The target is a GFA family protein from Betaproteobacteria, and the sequence used here may be a single domain of it. Its site is built from strands, loops and a little helix, with charged side chains lying beside aromatic ones. The binder is an antibody Fv, numbered sequentially along each chain. Every structure here is predicted, and every statement about binding rests on a computed assessment of the interface, not on measurement.

Target sequence: MIRGSCLCGQVRYEITGPLRGALNCHCSMCRKAHGAAFRSRASVKASDFRWTQGAELVTFYESSPGNHRGFCRVCGSPLLSRFDFEPSFYGLPLGALDDDPGIKPKRHVFVA

Starting design: VH: QVQLQHSGGGLEQPGGSLRISCAASGFTFDLYLISWVRQAPGKGLQWVSTIKGDDGKTHYADSVRGRFTVSRDTSKNMVYLQMNSLRVEDTALYYCVKTYEGEAFWGQGTLVTVSS VL: DIQMTQSPATLSVSPGETVTLSCRASQSVEFGFAWYRHKAGQAPMILVSGLDPDYSGAPARFSGSGYGTEFTLTITSLQSEDFAVYYCLQRRSPPRTFGQGTKVEVK

Here is the predicted structure of the unmutated complex.
């Protein structure tokens, strides 16, 4: 079980299945959404994810059609991406994890 | 295992209408997609339309937008493709495809023939 | 609609060879791509997904790469069942669109 939370601690979640597809994304939207040089992220099945606290504090911003970026509206921490084109998977920024996922992304992707 | 059973199909004239359907069984989660994919004789695969299982949001290929309507009846686990203003180029084997958690489940397809 | 363009259109090769197939999207699809193998008379089979690059539901000889507009499928040590038509698919921007296909045939 892997836990995650926002900076202020009011939003929390649990992951009960494996993370997959770890990578670092350097696209401009990932950089802006995270205030960082890249977004470290992995995918998880929606059925392996659950909010344990504060789900009502999560705001989703549609950064491009069908891509919904969730963040804590109190502290601004990015928490989750949802996809209309693949609703059974979520994207997770690795920086929100409270437990060691046992993986580190080696691959970097760049946008044009 | 997920079973996708087709019904409908057949022969129609250009300008005519036809409805094909797909019964989906064996799955209760609502975070899936149901799609119609077609393959014309001697041609490749073409994604025709998609409907989301949770909210019913739909999308269409440009070649069918305005003529085809995908819909669902969740009480019967049915997905429909209403095909209006049919053209000869709509002749194809039409597959119902369910995608969920990285997997795709394909029906056997139903043949739609449009000819004068 | 996003156009997916595959190359080559046809590839004639011998069993046991390694091949690389290419696909280009008309605009960025990020990691929203997949590769399918389609043998006549069988359902298409997903081989590679950009959302799940560690996907293990297909034989290990299939590997894919790419992000944005350029994607590849590599098949090592071709088996008899690999002589088929291969499609790339984008699913990032509705509607989903297939490439035109690459036929891999025995030389």
């Amino acid at each position: 079980m892997i836990r995650g939370s926002c900076l202020c601690g009011q939003v929390r979640y649990e992951i009960t299945g494996p993370l997959r597809g770890a990578l670092n994304c350097h696209c401009s939207m990932c950089r802006k959404a995270h205030g960082a040089a890249f977004r470290s992220r992995a995918s998880v099945k929606a059925s392996d994810f659950r909010w344990t606290q504060g789900a009502e504090l999560v705001t989703f911003y549609e950064s491009s059609p069908g891509n919904h970026r969730g963040f804590c509206r109190v502290c601004g921490s990015p928490l989750l991406s949802r996809f209309d084109f693949e609703p059974s998977f979520y994207g997770l920024p690795l920086g929100a994890l409270d437990d060691d996922p046992g993986i580190k992304p080696k691959r970097h992707v760049f946008v044009a | 295992q997920v079973q996708l059973q087709h019904s409908g199909g057949g022969l129609e004239q250009p300008g005519g209408s036809l409805r094909i359907s797909c019964a989906a069984s064996g799955f209760t989660f609502d975070l899936y997609l149901i799609s119609w994919v077609r393959q014309a004789p001697g041609k490749g695969l073409q994604w025709v339309s998609t409907i989301k299982g949770d909210d019913g949001k739909t999308h269409y290929a440009d070649s069918v937008r305005g003529r085809f309507t995908v819909s669902r009846d969740t009480s019967k686990n049915m997905v429909y493709l209403q095909m209006n203003s049919l053209r000869v180029e709509d002749t194809a084997l039409y597959y119902c495809v369910k995608t969920y958690e990285g997997e795709a489940f394909w029906g056997q397809g139903t043949l739609v023939t449009v000819s004068s | 609609d996003i156009q997916m363009t595959q190359s080559p259109a046809t590839l004639s090769v011998s069993p046991g060879e390694t091949v690389t197939l290419s696909c280009r999207a008309s605009q960025s699809v990020e990691f929203g791509f997949a590769w399918y193998r389609h043998k006549a008379g069988q359902a298409p089979m997903i081989l590679v997904s950009g959302l799940d690059p560690d996907y293990s539901g297909a034989p290990a000889r299939f590997s894919g790469s790419g992000y944005g507009t350029e994607f590849t499928l590599t098949i090592t040590s071709l088996q008899s069942e690999d002589f088929a038509v291969y499609y790339c698919l984008q699913r990032r921007s509705p509607p989903r669109t297939f490439g035109q296909g690459t036929k891999v045939e025995v030389k």

Binder residues are marked VH or VL, and unmarked residues belong to the target. At the start, both chains meet the loop running from Asp84 to Ser88. VH also reaches Lys45 and Ser47, while VL extends to Arg20, Gly21, Arg41, Val109 and Phe110. Each variant is made from, and compared with, the working design, the best one so far.

The first variant, VH E101D + G102H with VL D52Q + P53T, is predicted to impair binding. In the starting design, VH Glu101 in CDR-H3 rests against Lys45 and hydrogen-bonds to Ser47 and Ser88, with VH Gly102 grazing Glu86 and Phe89. In CDR-L2, VL Asp52 forms a salt bridge with Arg20 and VL Pro53 lies against Gly21. The edited Fv cannot be placed reliably on the target, so the loss cannot be traced to any one edit.

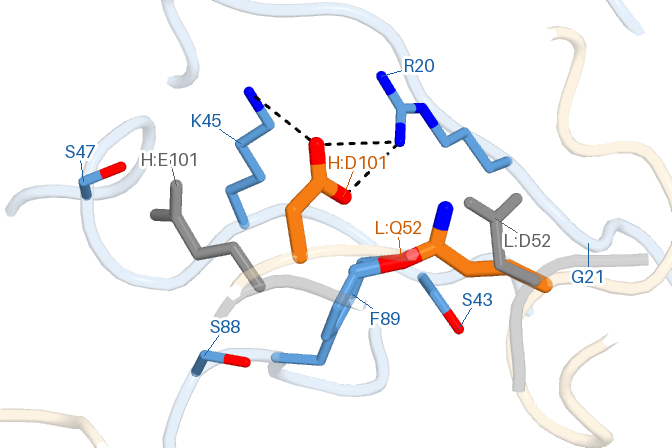
VH E101D and VL D52Q near Arg20, Lys45, Ser47 and Ser88, with old side chains in gray, new ones in orange and target residues in blue. Dashes in these pictures mark polar contacts in a single prediction; the text follows the consensus of the predictions, so the two can differ.

With VL L51F, predicted affinity holds steady. This CDR-L2 leucine touches Glu86, and the larger ring also reaches Phe85, but VL Pro53 loses Gly21. The gain and loss may cancel, and the edit is not kept.

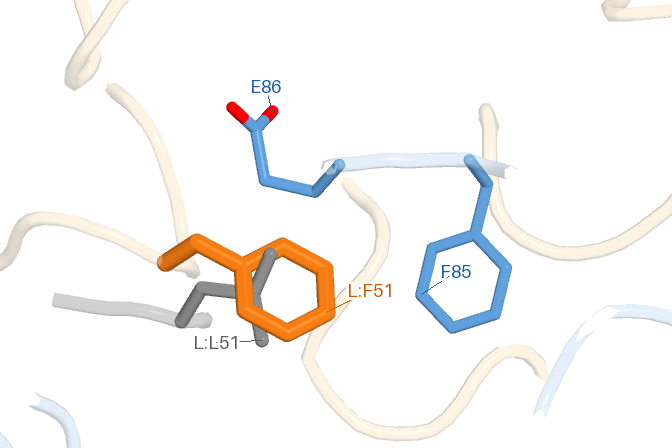
VL L51F beside Phe85 and Glu86.

Carrying VH E101Q, the binder is expected to bind like the working design. Glutamine preserves the contact with Lys45, the hydrogen bond to Ser47 and the backbone bond to Ser88, although VH Leu31 leaves Pro87. Reach and hydrogen bonding therefore seem to matter more here than negative charge. The glutamate stays.

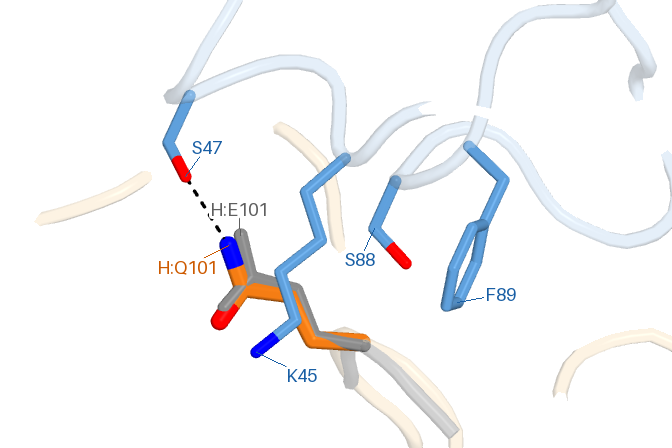
VH E101Q with Lys45, Ser47, Ser88 and Phe89.

VL F31L + R91Y is a probable improvement in the model. In CDR-L1, VL residue 31 moves from Arg41 to the hydrophobic Leu23. In CDR-L3, VL residue 91 gives up a salt bridge with Glu86 and lays its new ring against Phe85 and Glu86. Close packing may be worth more than an ion pair that competes with water, though neither edit is tested alone. Both enter the working design.

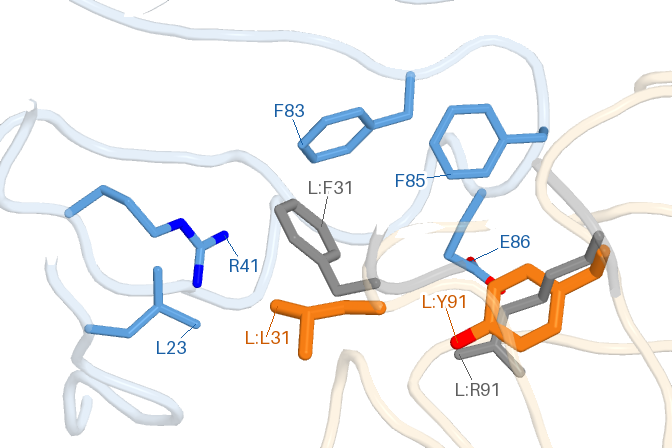
VL R91Y and F31L with Leu23, Arg41, Phe85 and Glu86.

The VH K52Y substitution is neutral with respect to predicted affinity. This CDR-H2 position exchanges a salt bridge with Asp84 for contact with Pro87, while VH Leu33 loses Pro87 and VL Tyr67 loses Phe110. The salt bridge appears replaceable, but the exchange earns nothing and is set aside.

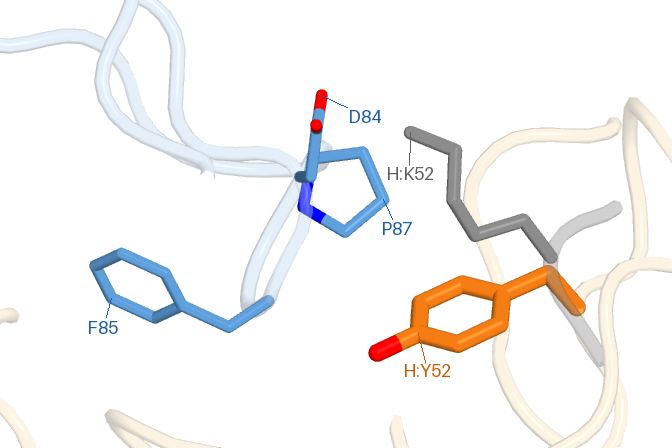
VH K52Y near Asp84, Phe85 and Pro87.

Combining VH E101R with VL S28F + D52G + Y91R severely impairs predicted binding, and the model finds no dependable arrangement for the complex. The edits remove the side chains that bond to Ser47, pair with Arg20 and cover Phe85, and add bulk where VL Ser28 only brushed Phe110. An arginine at VH 101 might also be repelled by Lys45, but these effects cannot be separated.

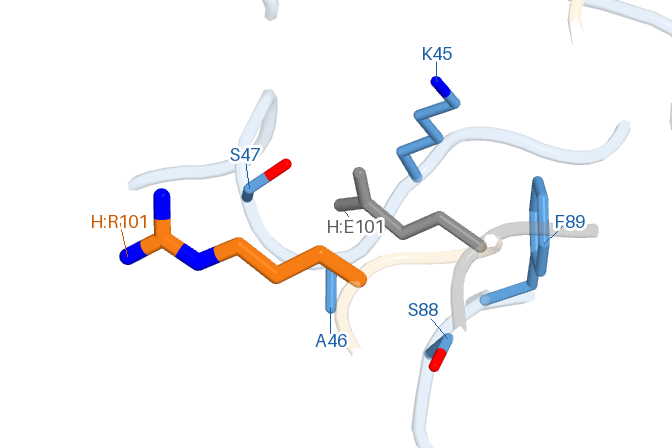
VH E101R with Lys45, Ala46, Ser47, Ser88 and Phe89.

When the binder is modified through VL D54L, its computed affinity stays about level. The CDR-L2 aspartate only skims Arg20, whereas leucine settles against it. Added nonpolar contact with this arginine seems insufficient by itself, and the working design is unchanged.

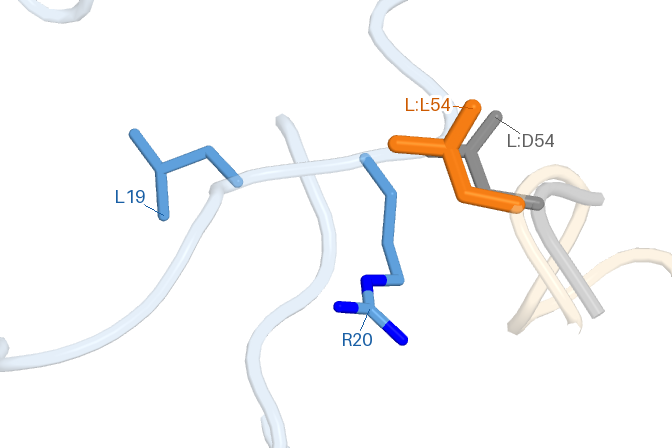
VL D54L beside Leu19 and Arg20.

Carrying VH G102K, the binder is predicted to bind far worse than the working design. The glycine lies just within reach of Phe89, yet lysine finds no lasting partner. Meanwhile VH Glu101 loses its hydrogen bond to Ser47 and VH Leu31 loses Pro87. Glycine probably provides clearance or a backbone shape that positions its neighbor, so a residue with almost no contact can still matter greatly.

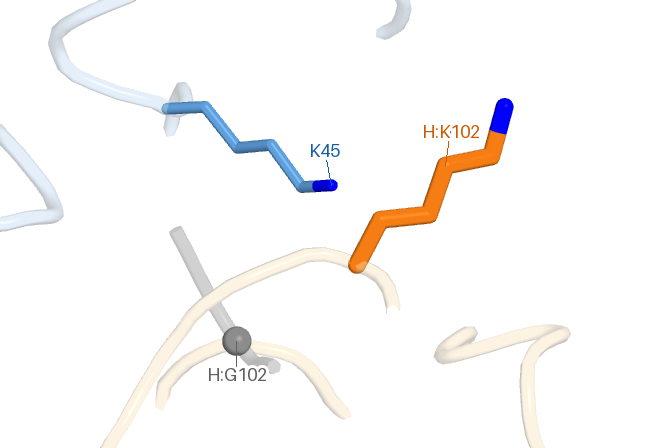
VH G102K near Lys45, with the old binder laid onto the new pose.

VL L51F, now made alongside VL Leu31 and Tyr91, is a probable improvement in predicted binding. Where leucine meets only Glu86, the ring now also touches Phe83, Phe85 and Phe89. VH Glu101 gains a hydrogen bond to the Ala46 backbone, while VH Lys52 loses its salt bridge with Asp84 and VL Leu31 loses its packing with Leu23. The same edit was neutral earlier, which suggests that the intervening VL edits let the ring seat among the target's phenylalanines. It is carried forward.

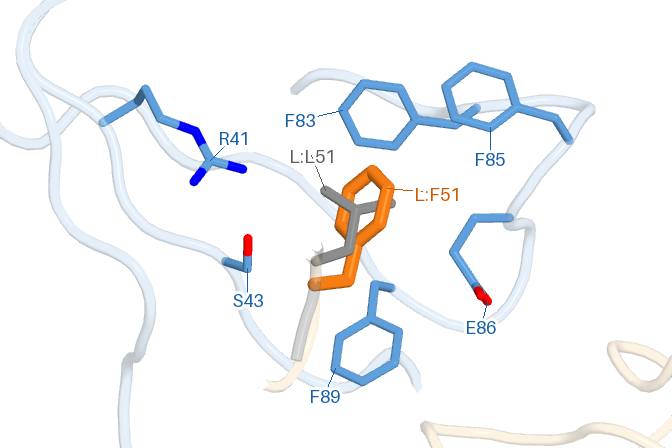
VL L51F with Ser43, Phe83, Phe85, Glu86 and Phe89.

The set VH L33M + E101Y with VL D52I + R92W greatly reduces expected affinity. VH Met33 keeps the contact with Pro87, but the other edits exchange polar bonds for packing. VH Tyr101 lies against Val44, Lys45 and Phe89 without the bonds to Ala46 and Ser47, and VL Ile52 keeps Phe89 but cannot pair with Arg20. VL Trp92 meets Asn67 and Phe83, whereas the arginine bonded to Ser64 and the Pro65 backbone and rested on Phe85. Nonpolar bulk seems a poor substitute for these bonds collectively, though no single edit can be blamed.

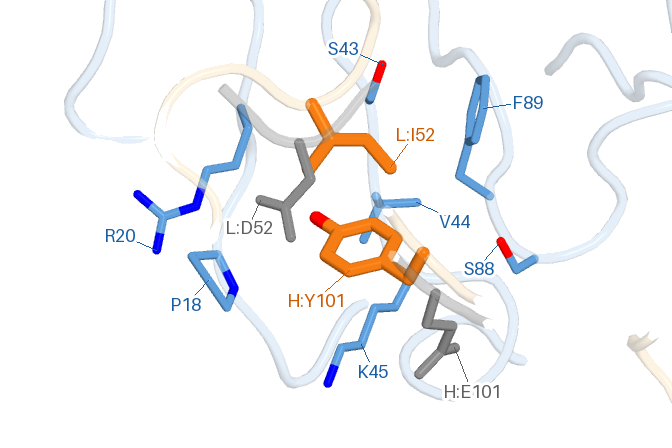
VH E101Y and VL D52I with Arg20, Val44, Lys45, Ser88 and Phe89.

VH Y100G does not appreciably move predicted binding. The CDR-H3 tyrosine rests on Ser88, which glycine hardly reaches, and VH Glu101 loses its bonds to the Ala46 and Ser47 backbone. Both the ring and those bonds appear dispensable, but with no gain the edit is not adopted.

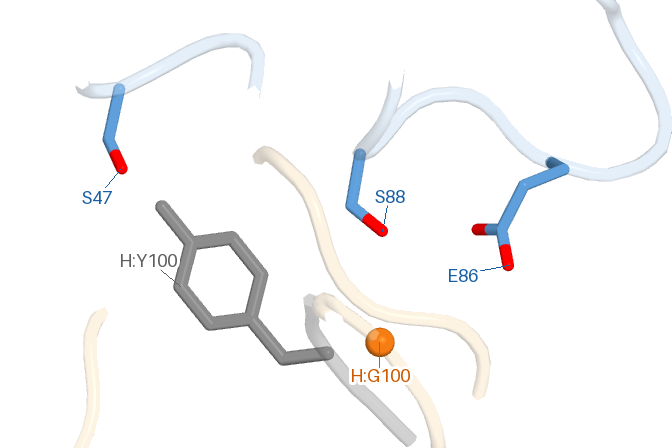
VH Y100G near Ser47, Glu86 and Ser88.

With VH K52Y applied to the present working design, modelled affinity again holds steady. The lysine by now only brushes Asp84, and tyrosine makes similarly faint contact with Asp84 and Phe85. VL Phe51 gains a backbone hydrogen bond to Ser43 as VH Glu101 loses the one to Ala46. Little seems to depend on this side chain, and lysine remains.

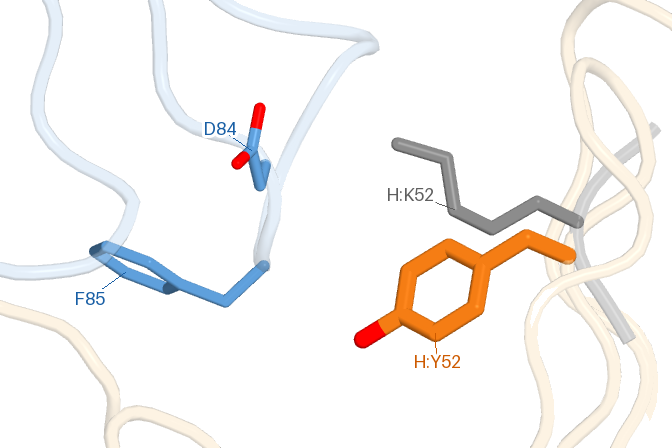
VH K52Y beside Asp84 and Phe85.

Carrying VH L33T + Y100T + G102P and VL D52Y, the binder is expected to bind far worse. VH Thr100 still meets Ser88, but VH Thr33 loses Pro87 and VH Pro102 makes no sustained contact. VL Tyr52 touches Ser43 and Phe89 without the salt bridge to Arg20. The Fv shifts, and VH Glu101 loses Lys45 and its bonds to the Ala46 and Ser47 backbone. New salt bridges from VH Glu103 to Lys45 and VL Arg96 to Glu86 do not compensate. Proline may distort CDR-H3, although the other edits could equally contribute.

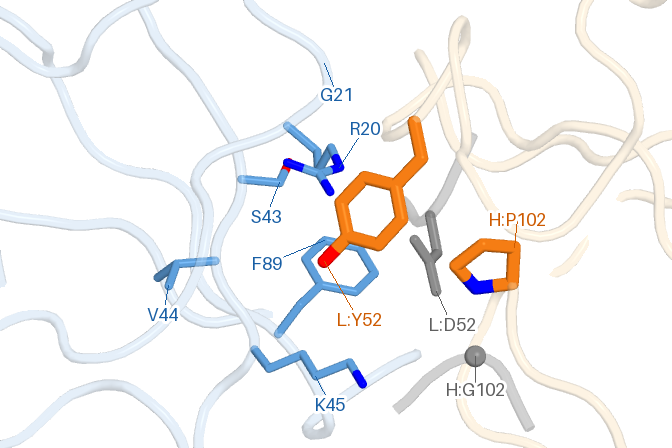
VL D52Y and VH G102P with Arg20, Ser43, Lys45 and Phe89.

VL F51I is a probable impairment in the model. Isoleucine retains Phe83, Glu86 and Phe89 and makes a backbone bond to Ser43, but it does not reach Phe85. VH Glu101 loses its bond to Ala46 and its packing against Ser88. The decline comes even though VH Lys52 and Lys57 gain salt bridges with Asp84. A broad, flat ring probably fills this aromatic patch better than a branched chain, and phenylalanine is retained.

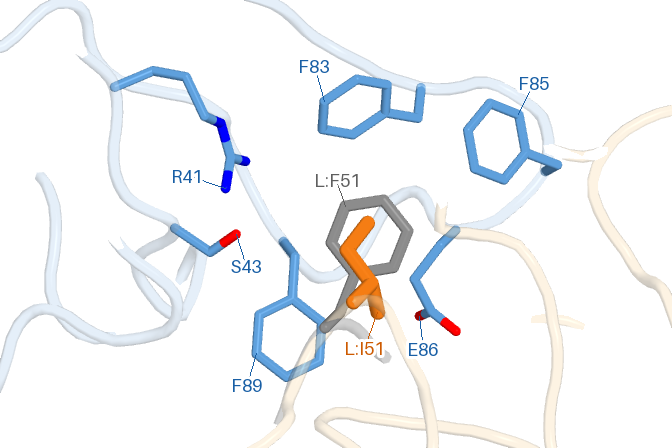
VL F51I with Ser43, Phe83, Phe85, Glu86 and Phe89.

Together, VH L33I + K52Y + Y100G and VL D54E enhance predicted affinity. VH Ile33 in CDR-H1 maintains the contact with Pro87, while VH Tyr52 and Gly100 touch the target only lightly. VL Glu54, one methylene longer than aspartate, lies along Arg20 and hydrogen-bonds to the Gly21 backbone. VL Phe51 gains the backbone bond to Ser43, and VH Glu101 gives up its packing against Ser88 and its bonds to the Ala46 and Ser47 backbone. Since K52Y and Y100G were each neutral alone, the glutamate is a plausible contributor, but it is never isolated. All the edits join the working design.

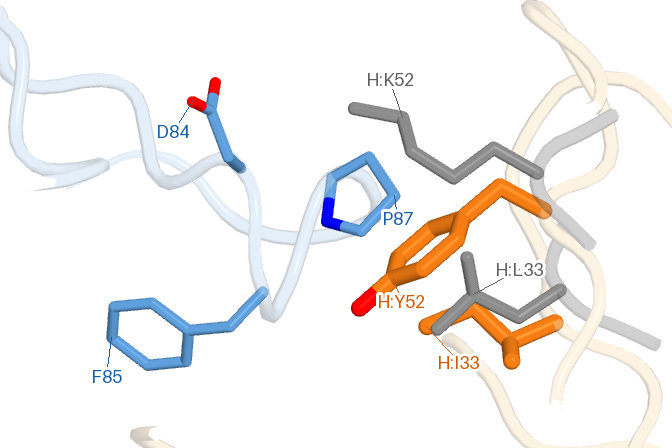
VH L33I and K52Y with Asp84, Phe85 and Pro87.

VH G102S with VL L31H is predicted to weaken binding. VH Ser102 grazes Phe89 as glycine did. VL His31 leans on Arg41, where leucine only brushed Leu23 and Arg41, and VH Leu31 loses Ser88. These small changes do not clearly explain the decline. It fits a preference for glycine at VH 102, but the histidine may be responsible, and neither edit is kept.

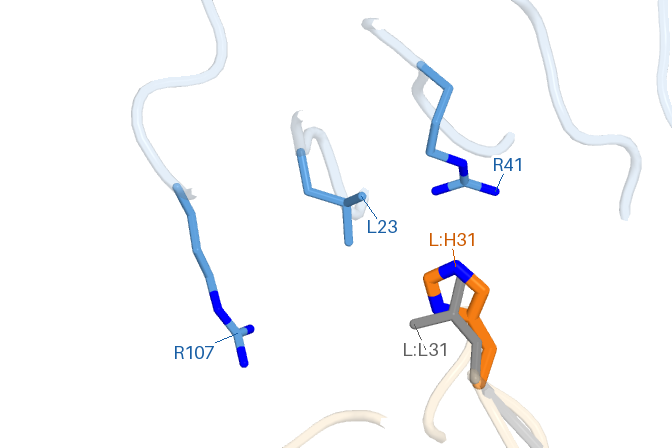
VL L31H with Leu23, Arg41 and Arg107.

When VH Y32D + D55T is introduced, computed affinity is essentially unchanged. These CDR-H1 and CDR-H2 positions have no persistent contact with the target before or after, which probably explains their tolerance. VH Tyr52 comes to rest on Phe85 without evident benefit, and the working design stands.

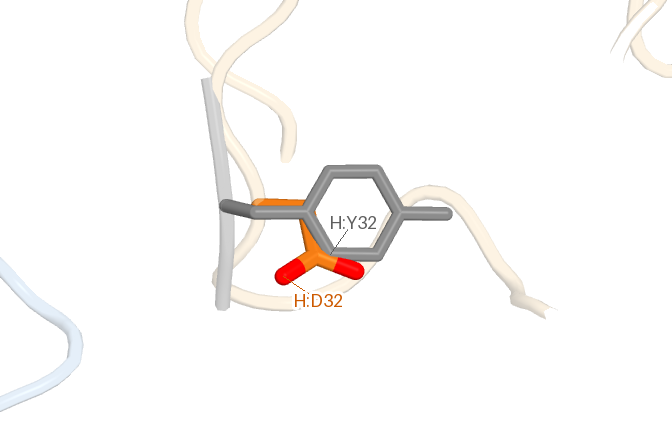
VH Y32D, with no target residue close enough to be drawn.

The best design overall carries VH L33I + K52Y + Y100G and VL F31L + L51F + D54E + R91Y. It is predicted to bind far better than the starting design, and its interface is modelled with confidence.

Final design: VH: QVQLQHSGGGLEQPGGSLRISCAASGFTFDLYIISWVRQAPGKGLQWVSTIYGDDGKTHYADSVRGRFTVSRDTSKNMVYLQMNSLRVEDTALYYCVKTGEGEAFWGQGTLVTVSS VL: DIQMTQSPATLSVSPGETVTLSCRASQSVELGFAWYRHKAGQAPMILVSGFDPEYSGAPARFSGSGYGTEFTLTITSLQSEDFAVYYCLQYRSPPRTFGQGTKVEVK

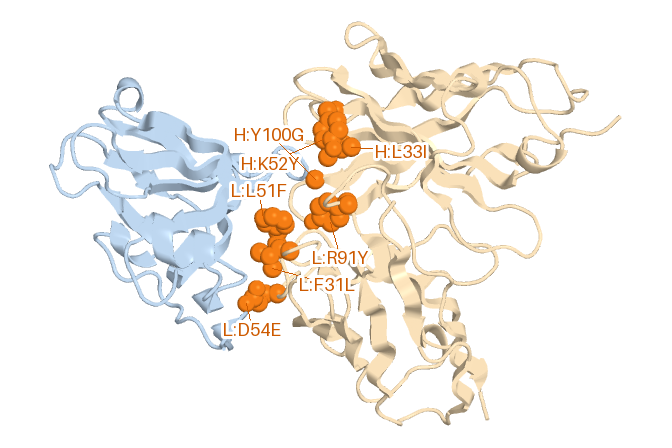
The whole final complex, with the target in pale blue, the binder in pale orange and the side chains that differ from the start as orange spheres.

The predictions favor aromatic packing against the target's Phe83, Phe85, Glu86 and Phe89. Phenylalanine at VL 51 is the best-supported choice, preferred to leucine and isoleucine in designs that have VL Leu31 and have VL Tyr91 covering Phe85 and Glu86. Around this patch, the favored design keeps polar partners: VL Asp52 and Glu54 for Arg20 and Gly21, VL Arg92 for Ser64 and Pro65, and VH Glu101 for Lys45, Ser47 and Ser88, where glutamine also served. Nonpolar contacts complete the interface, with VH Ile33 on Pro87, VH Leu31 near Ala46, Ser47 and Ser88, VL Pro53 on Gly21 and framework VL Tyr67 on Val109 and Phe110.

The predictions also favor leaving VH 102 as glycine, and argue most directly against lysine there. Replacing VL Asp52, or giving VH 101 a shorter, positive or aromatic side chain, always accompanies weaker predicted binding, though only in combined edits. Salt bridges to Asp84 and a large side chain at VH 100 appear optional, and are not worth pursuing at the expense of the aromatic patch or the polar bonds around it.